# Reading a nanobody interface on a Flavobacterium DUF6705 protein

The surface this nanobody covers on its target, a DUF6705 family protein from Flavobacterium, is mostly loops, with some strand and a little helix. It mixes aromatic, polar and charged side chains. Every structure and binding outcome here is computed rather than measured.

Target: MKKIIILFILLGFACKAQTPIYPIRENRPSSKAVDNSYSKDTFNDFDMFTGTWVHTDGNKEFKITFQKKLMFYNDVTKMYEDKLVGEYIYKVNGTEEVNTISNLNCADPYNNNITSERVMLDNNSYPLCPSCDDLNDFRIRFYFTQPGREYIFASLAAKHYQVNNIEYLDVFIWTRTSMTTDPNDPKYLSVPVFTYLTFVKE

Starting nanobody: QVQLVESGGGLVQPRGSLRLSCAASGFTFFLAYLSWYRQAPGKEREMVSTISMFEKFINYSDSVKGRFTISRDNAKNTVYLHMNSLKPEDTAVYYCNALTRDYNPWGQGTQVTVSS

In silico complex, binder last:
Amino acid sequence: MKKIIILFILLGFACKAQTPIYPIRENRPSSKAVDNSYSKDTFNDFDMFTGTWVHTDGNKEFKITFQKKLMFYNDVTKMYEDKLVGEYIYKVNGTEEVNTISNLNCADPYNNNITSERVMLDNNSYPLCPSCDDLNDFRIRFYFTQPGREYIFASLAAKHYQVNNIEYLDVFIWTRTSMTTDPNDPKYLSVPVFTYLTFVKE
Amino acid sequence: QVQLVESGGGLVQPRGSLRLSCAASGFTFFLAYLSWYRQAPGKEREMVSTISMFEKFINYSDSVKGRFTISRDNAKNTVYLHMNSLKPEDTAVYYCNALTRDYNPWGQGTQVTVSS
């Protein structure tokens, strides 16, 4: 009898201590936020994006490293979140135009230069995806920043796929507007924008 | 309902101070770029100050640098403009603007008048 009572007490604690879990695929609006809930990658969608990915185009090399940051507590929304974050290197003629890799392990995923925002479950939103169709259109949308150019509001979308067991990302980076009025501020990101880039897993 | 509401405008003497507030609702505030603009009679609307999400970028127009300070309180969904050393040329309607992935709303504005 004591072991059964202890088990019910422990089960009661687990049930009462358990926070609501919402899959990230639901794309829940912030208006439905629940304190201490967990926005979780329940399908392990982030796993296929992790690692280091390389795009080469003549004398240009673009590397992105993606990493998971699980169960981050966001003290603004009062929620736990799974995030996919990234940092990058862009080289032209062997010279690093930008390198953000040292920031990969920062504690707050919103301080990473690539930070997951939401999933894209169709091909009805910008940017349209040429390699997508109604059955295979899963993508992740990210905030994208370049240090020293944070006045440029930028985004990244990525789609994972395999061909003959080789893993690829189709990546599209775009900008909406620039929030600077200083004529000495660079107007553009250093990386390619408004074009699809195919990355191969290292 | 996406909304921005400015407050804190009024009449002030030269070299005086004001704090403008802009309360936001209906979008994810901490992921927004927040800006103050102003428009004087007969002039085009001009940017005054911008603060990015995570405060990684803060900008001021040359006419207000060193006198105005933008700040945000993500817990209260509010952006502020602290205006010091006010001049008659600061007289304008001040507008709050937000930029997110989905929305780019404007407030209705608050009048600031600096007497000469």
């Amino acid at each position: 009898m004591k072991k059964i009572i202890i088990l019910f007490i422990l089960l009661g604690f687990a049930c009462k201590a358990q926070t609501p879990i919402y899959p990230i695929r639901e794309n829940r609006p912030s208006s439905k936020a629940v304190d201490n809930s967990y926005s979780k990658d329940t399908f392990n969608d982030f796993d296929m994006f992790t690692g280091t990915w390389v795009h080469t185009d003549g004398n240009k090399e673009f590397k992105i490293t993606f990493q998971k940051k699980l169960m981050f507590y966001n003290d603004v929304t009062k929620m736990y979140e799974d995030k996919l974050v990234g940092e990058y290197i862009y080289k032209v003629n062997g010279t690093e135009e930008v390198n953000t890799i040292s920031n990969l392990n920062c504690a707050d995923p919103y301080n990473n230069n690539i930070t997951s925002e939401r999933v894209m479950l169709d091909n009805n939103s910008y940017p349209l995806c040429p390699s997508c169709d109604d059955l295979n259109d899963f993508r992740i949308r990210f905030y994208f920043t370049q240090p020293g150019r944070e006045y440029i509001f930028a985004s990244l979308a990525a789609k994972h796929y395999q061909v003959n067991n080789i893993e690829y990302l189709d990546v599209f980076i775009w900008t909406r507007t620039s929030m600077t009025t200083d004529p000495n501020d660079p107007k553009y990101l250093s990386v390619p924008v408004f074009t699809y880039l195919t990355f191969v897993k290292e | 309902q996406v909304q921005l509401v400015e407050s804190g405008g009024g009449l002030v003497q030269p070299r005086g101070s004001l704090r403008l507030s802009c309360a936001a609702s209906g979008f994810t505030f901490f992921l927004a770029y927040l800006s103050w603009y102003r428009q004087a009679p007969g002039k085009e609307r001009e940017m005054v100050s911008t603060i990015s999400m995570f405060e990684k970028f803060i900008n001021y127009s040359d006419s207000v640098k060193g006198r105005f300070t933008i700040s945000r309180d993500n817990a209260k969904n509010t952006v502020y403009l602290h205006m010091n050393s006010l001049k008659p040329e600061d007289t304008a309607v001040y507008y709050c603007n937000a930029l997110t992935r989905d929305y780019n709303p404007w407030g209705q504005g608050t009048q600031v008048t600096v007497s000469s």

Numbering is sequential along each chain, not an antibody scheme. Each candidate makes its swaps in the running best, initially the starting nanobody.

## 1. L99M

How would L99M change the interaction with the target?

Result: It likely wouldn't change predicted binding. This CDR3 leucine rests against target F153. The longer methionine also reaches R176 and T177, but the extra contact brings no clear gain, so leucine stays.

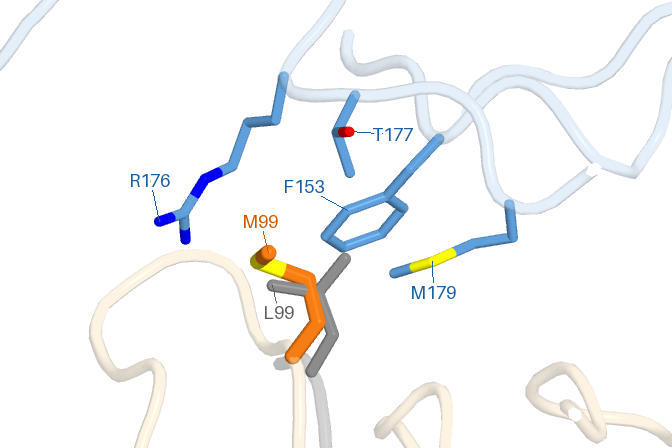
L99M near target F153, R176 and T177, with the old side chain gray, the new one orange and target residues blue. Only one of the repeated predictions is pictured each time, with dashes for its possible hydrogen bonds; the text goes by what most predictions agree on, which may be fewer bonds.

## 2. F57I and T100N

Do F57I and T100N give the target a stronger partner?

Result: No, a far weaker one is predicted, with no reliable placement. In CDR2, F57 lies against target E150, Y151, M179 and T180, while CDR3's T100 hydrogen-bonds through its backbone to target R176. Losing the broad ring may hurt, but either swap could be responsible.

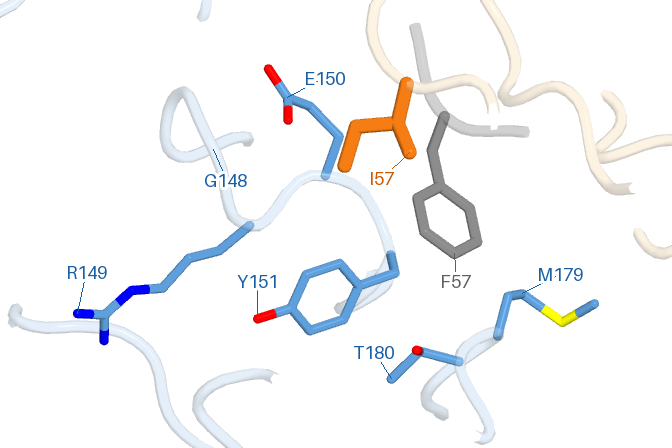
F57I near target E150, Y151, M179 and T180.

## 3. T50S

How would you rate T50S for binding?

Result: Beneficial, the prediction says. In CDR2, threonine touches target M179; serine keeps that contact and hydrogen-bonds to its backbone. Binder M47 and N59 also gain contact with target M179 and T180, respectively. Shedding a methyl group may let this loop settle closer. T50S joins the running best.

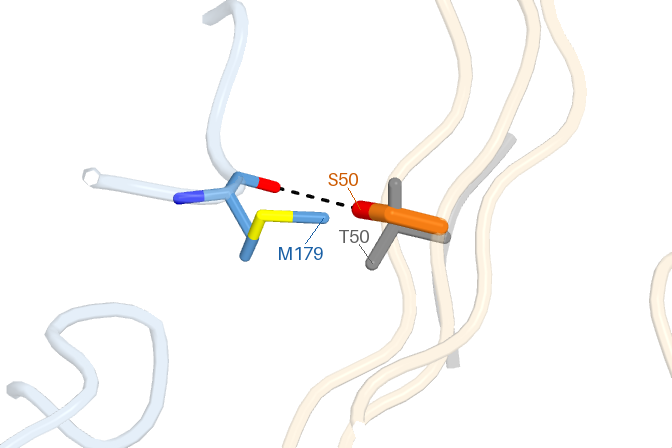
T50S beside target M179.

## 4. L99N and N104W

Would we regret ordering L99N with N104W?

Result: Probably; predicted binding gets much worse, and the pose is uncertain. In CDR3, L99 now touches target F153 and R176, while N104 only grazes R176. Polar asparagine may suit F153 less than leucine or methionine does, though the bulky tryptophan could also be at fault.

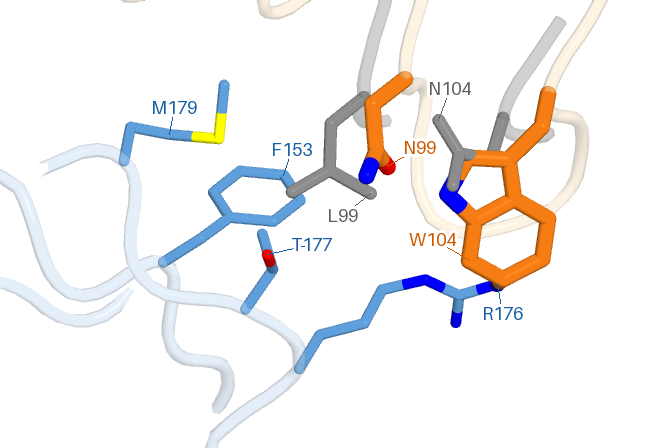
L99N and N104W with target F153, R176 and T177.

## 5. F30R

Is F30R neutral for binding?

Result: No, it is predicted to be highly detrimental, leaving no dependable pose. The CDR1 phenylalanine nestles against target V76, T77 and Y110. This uncharged patch presumably prefers a hydrophobic ring to a flexible, charged side chain.

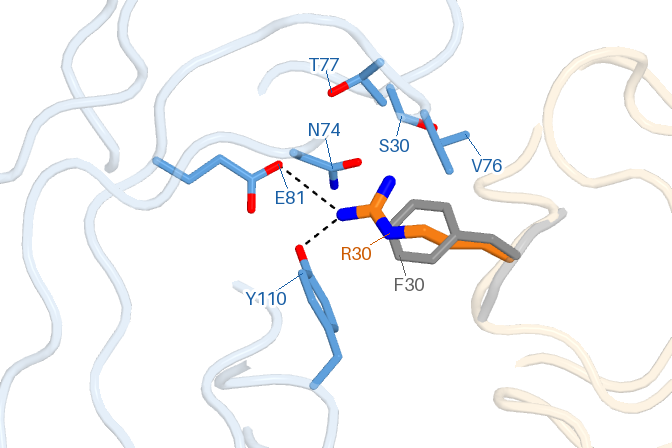
F30R near target V76, T77 and Y110.

## 6. Y33R and D102E

How would Y33R with D102E change the interaction?

Result: It would weaken it greatly in the model, which cannot place the binder confidently. CDR1's Y33 contacts target E150, Y151, F153 and M179 and hydrogen-bonds to the E150 backbone. CDR3's D102 forms salt bridges with target R118 and R141. Removing the ring or lengthening the acid could each disturb the fit.

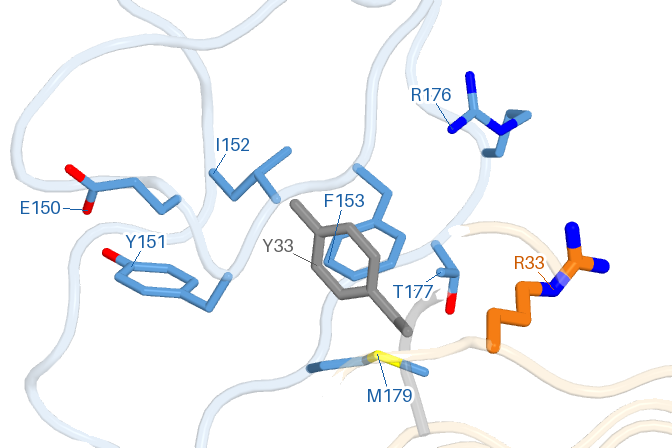
Y33R near target E150, Y151, F153 and M179.

## 7. Y33I

Does Y33I make a stronger partner than the running best?

Result: No, a much weaker one is expected. Isoleucine retains target F153 and M179 but loses E150 and Y151. Binder M47 loses its contacts and S50 its hydrogen bond, despite new contacts elsewhere. Hydrophobicity alone seems insufficient at position 33; a flat ring's reach appears to matter.

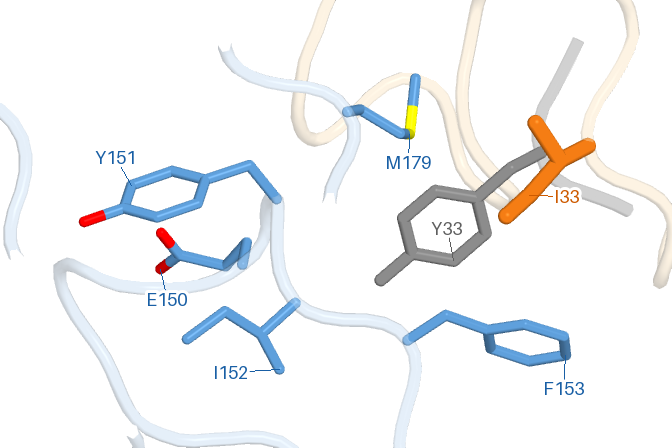
Y33I with target E150, Y151, F153 and M179.

## 8. S50R

How does S50R rate as a modification?

Result: Very harmful, by prediction, with no trustworthy pose. Serine sits against target M179 and bonds to its backbone. Since serine already outperforms threonine here, there is probably little room for arginine.

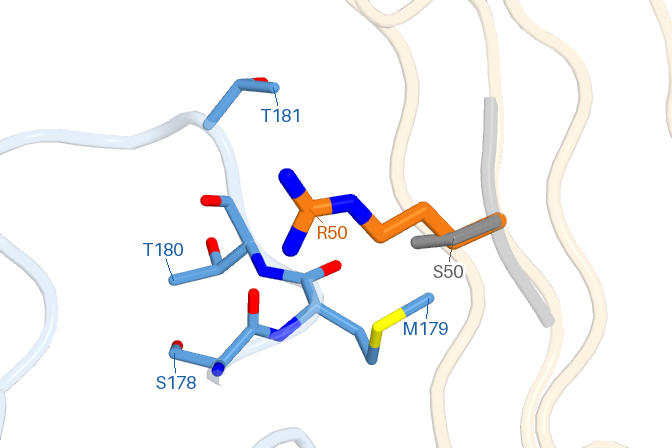
S50R laid onto the earlier design's pose, near target S178 to T181.

## 9. M53S and F54V

Would we regret ordering M53S with F54V?

Result: Probably; modelled binding falls sharply and the placement is unreliable. In CDR2, M53 covers target Y143 and F54 covers target Y110. Smaller side chains may leave these tyrosines exposed, though we cannot separate the two effects.

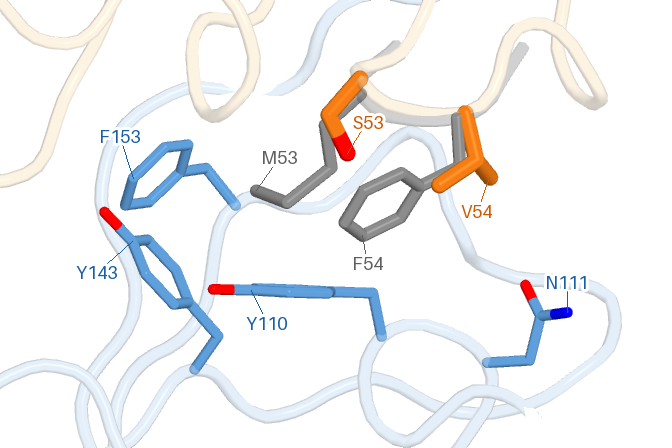
M53S and F54V laid onto the earlier design's pose, near target Y110 and Y143.

## 10. R101D

Is R101D a neutral change?

Result: Yes, predicted binding is about the same. The CDR3 arginine forms a salt bridge with target E117 but lies near positively charged R141. Aspartate reverses this, bridging to R141 and R176 while facing negatively charged E117. Both hydrogen-bond to S155 and, through their backbone, to R176. Either charge apparently meets attraction and repulsion together. Arginine stays.

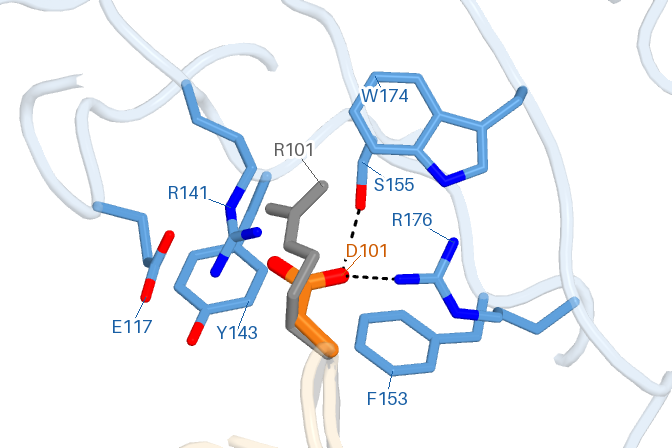
R101D among target E117, R141, S155 and R176.

## 11. F54L and Y103R

What would F54L with Y103R do to the interaction?

Result: It would weaken it severely, says the prediction, and no pose is convincing. F54 leans on target Y110, whereas CDR3's Y103 hardly meets target R176. Position 54 may need its ring, but both candidates that remove it carry a second swap.

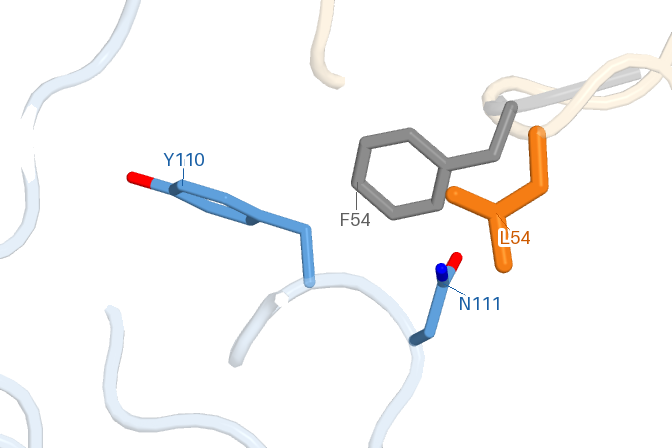
F54L laid onto the earlier design's pose, near target Y110 and N111.

## 12. N59R and T100I

Do N59R and T100I offer a stronger partner?

Result: No, a far weaker one is computed, without a credible pose. CDR2's N59 touches target T180 and hydrogen-bonds to T181 and its backbone, an arrangement a long arginine may not reproduce. T100I could also contribute by disturbing the binder's backbone bond to target R176.

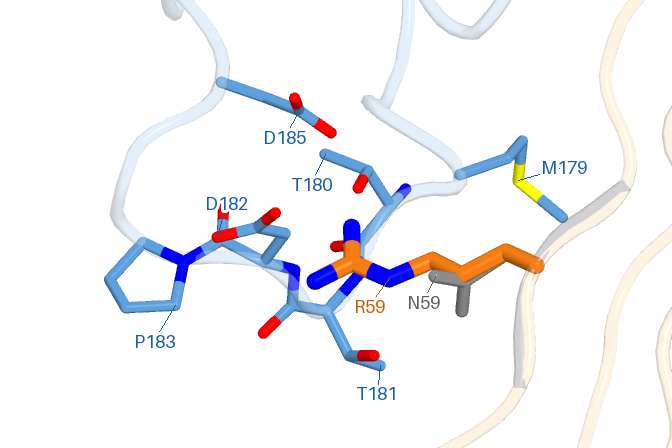
N59R laid onto the earlier design's pose, near target T180, T181 and D182.

## 13. L31V and R101P

How would you rate L31V with R101P?

Result: Beneficial, according to the model. In CDR1, leucine touches target Y110 and Y143; valine keeps only Y143 here. Proline gives up arginine's salt bridge and side-chain hydrogen bonds, rests against target E117, Y143 and F153, and preserves the backbone bond to R176. An uncharged residue may suit these mixed charges, though neither swap is tested alone. Both enter the running best.

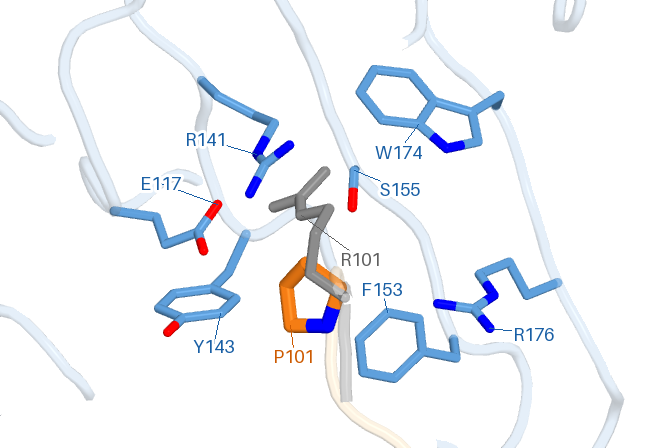
R101P among target E117, Y143, F153 and R176.

## 14. Y33F and P101S

Would we regret ordering Y33F with P101S?

Result: No, predicted binding improves. Phenylalanine loses tyrosine's hydrogen bond but contacts target E150, Y151, I152, F153 and M179, suggesting the ring matters more than the hydroxyl. Serine trades proline's packing for a hydrogen bond to target E117 and keeps the backbone bond to R176. Either swap could supply the gain, and both are carried forward.

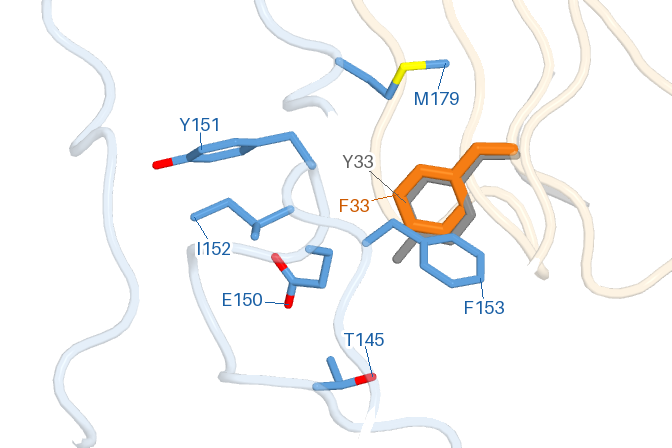
Y33F with target E150 to F153 and M179.

## 15. N104D

Is N104D neutral for binding?

Result: Yes, it is predicted to be about neutral. Both residues only brush target R176, so the new charge gains no salt bridge. Binder N59 loses its bond to the target T181 backbone without evident cost. Asparagine stays.

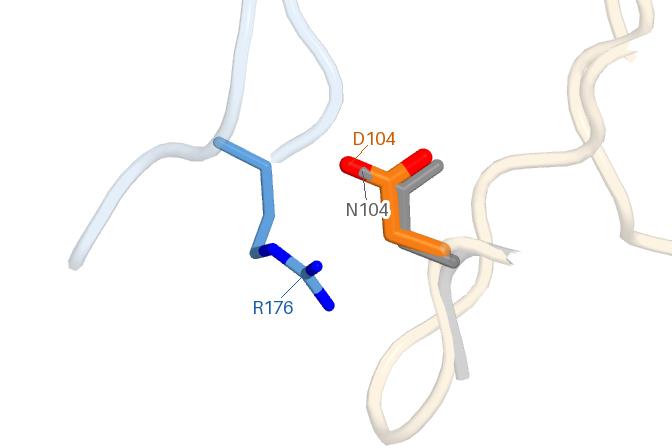
N104D near target R176.

## 16. Y103W

How would Y103W change the interaction?

Result: It likely wouldn't change modelled binding. Either ring scarcely reaches target R176, so the extra bulk seems to find nothing to cover. Tyrosine stays.

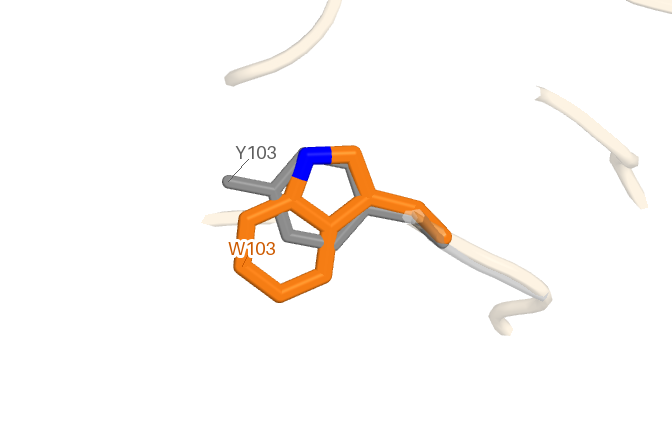
Y103W, with no target residue close enough to draw.

## 17. F27W and F33R

Do F27W and F33R give the target a stronger partner?

Result: No, a much weaker one is predicted, with the pose in doubt. CDR1's F27 only skims target S30, while F33 spans target E150 to F153 and M179. Arginine probably suits that largely hydrophobic surface poorly, though here too it arrives with another swap.

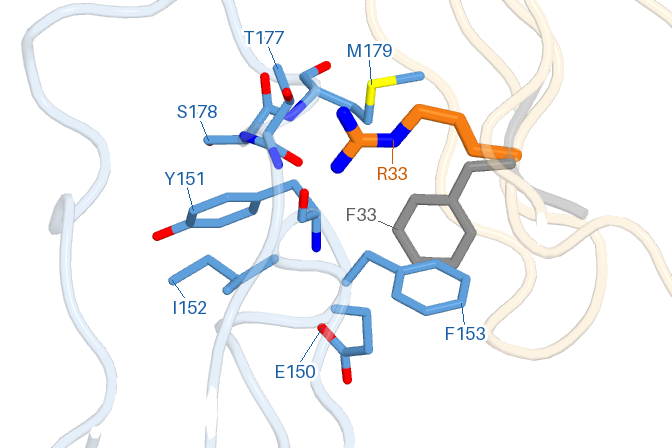
F33R laid onto the earlier design's pose, near target E150 to F153 and M179.

## 18. F33W and T100W

How does F33W with T100W rate?

Result: Very harmful, the model suggests. W33 keeps most of phenylalanine's partners but loses target E150. W100 loses the backbone bond to target R176 and makes only glancing contact with F153. Binder V31 loses target Y110, which it touches in the running best, and M47 loses M179 and T181. Despite new contacts elsewhere, one or both large rings may shift the fit.

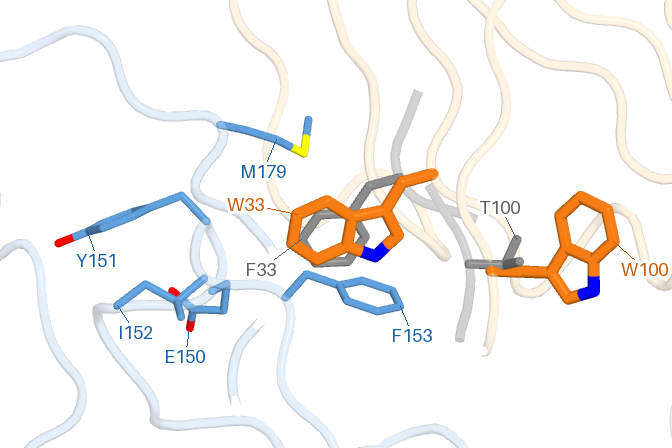
F33W and T100W near target E150 to F153 and M179.

## What this target wants

The best design overall is candidate 14, carrying L31V, Y33F, T50S and R101S. It has a confidently modelled interface and is predicted to bind far better than the start.

Final nanobody: QVQLVESGGGLVQPRGSLRLSCAASGFTFFVAFLSWYRQAPGKEREMVSSISMFEKFINYSDSVKGRFTISRDNAKNTVYLHMNSLKPEDTAVYYCNALTSDYNPWGQGTQVTVSS

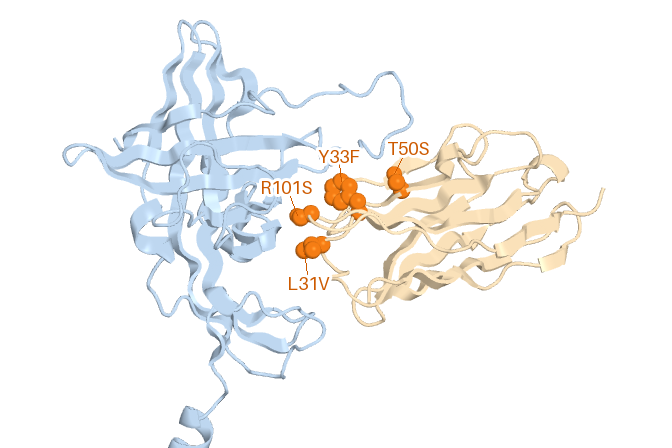
The whole final complex, with the target pale blue, the binder pale orange and side chains that differ from the start as orange spheres.

The predictions favor a phenylalanine-sized ring at binder position 33, spanning target E150 to F153 and M179, and F30 against target V76 and Y110. They favor a small serine at binder 50, bonding to the target M179 backbone. At binder 99, leucine or methionine suits target F153.

Paired swaps give less certain support to a compact, uncharged residue at binder 101, to V31 and M53 against target Y143, and to the rings of binder F54 and F57. The same caution applies to keeping the polar links from binder N59 to target T181, from the binder's 100 and 101 backbone to target R176, and from binder D102 to target R118 and R141.

The predictions argue against arginine at binder 30 or 50, losing the ring at 33, and pairing tryptophans at 33 and 100. Conservative swaps at binder 103 and 104, on the interface's edge, appear to offer little.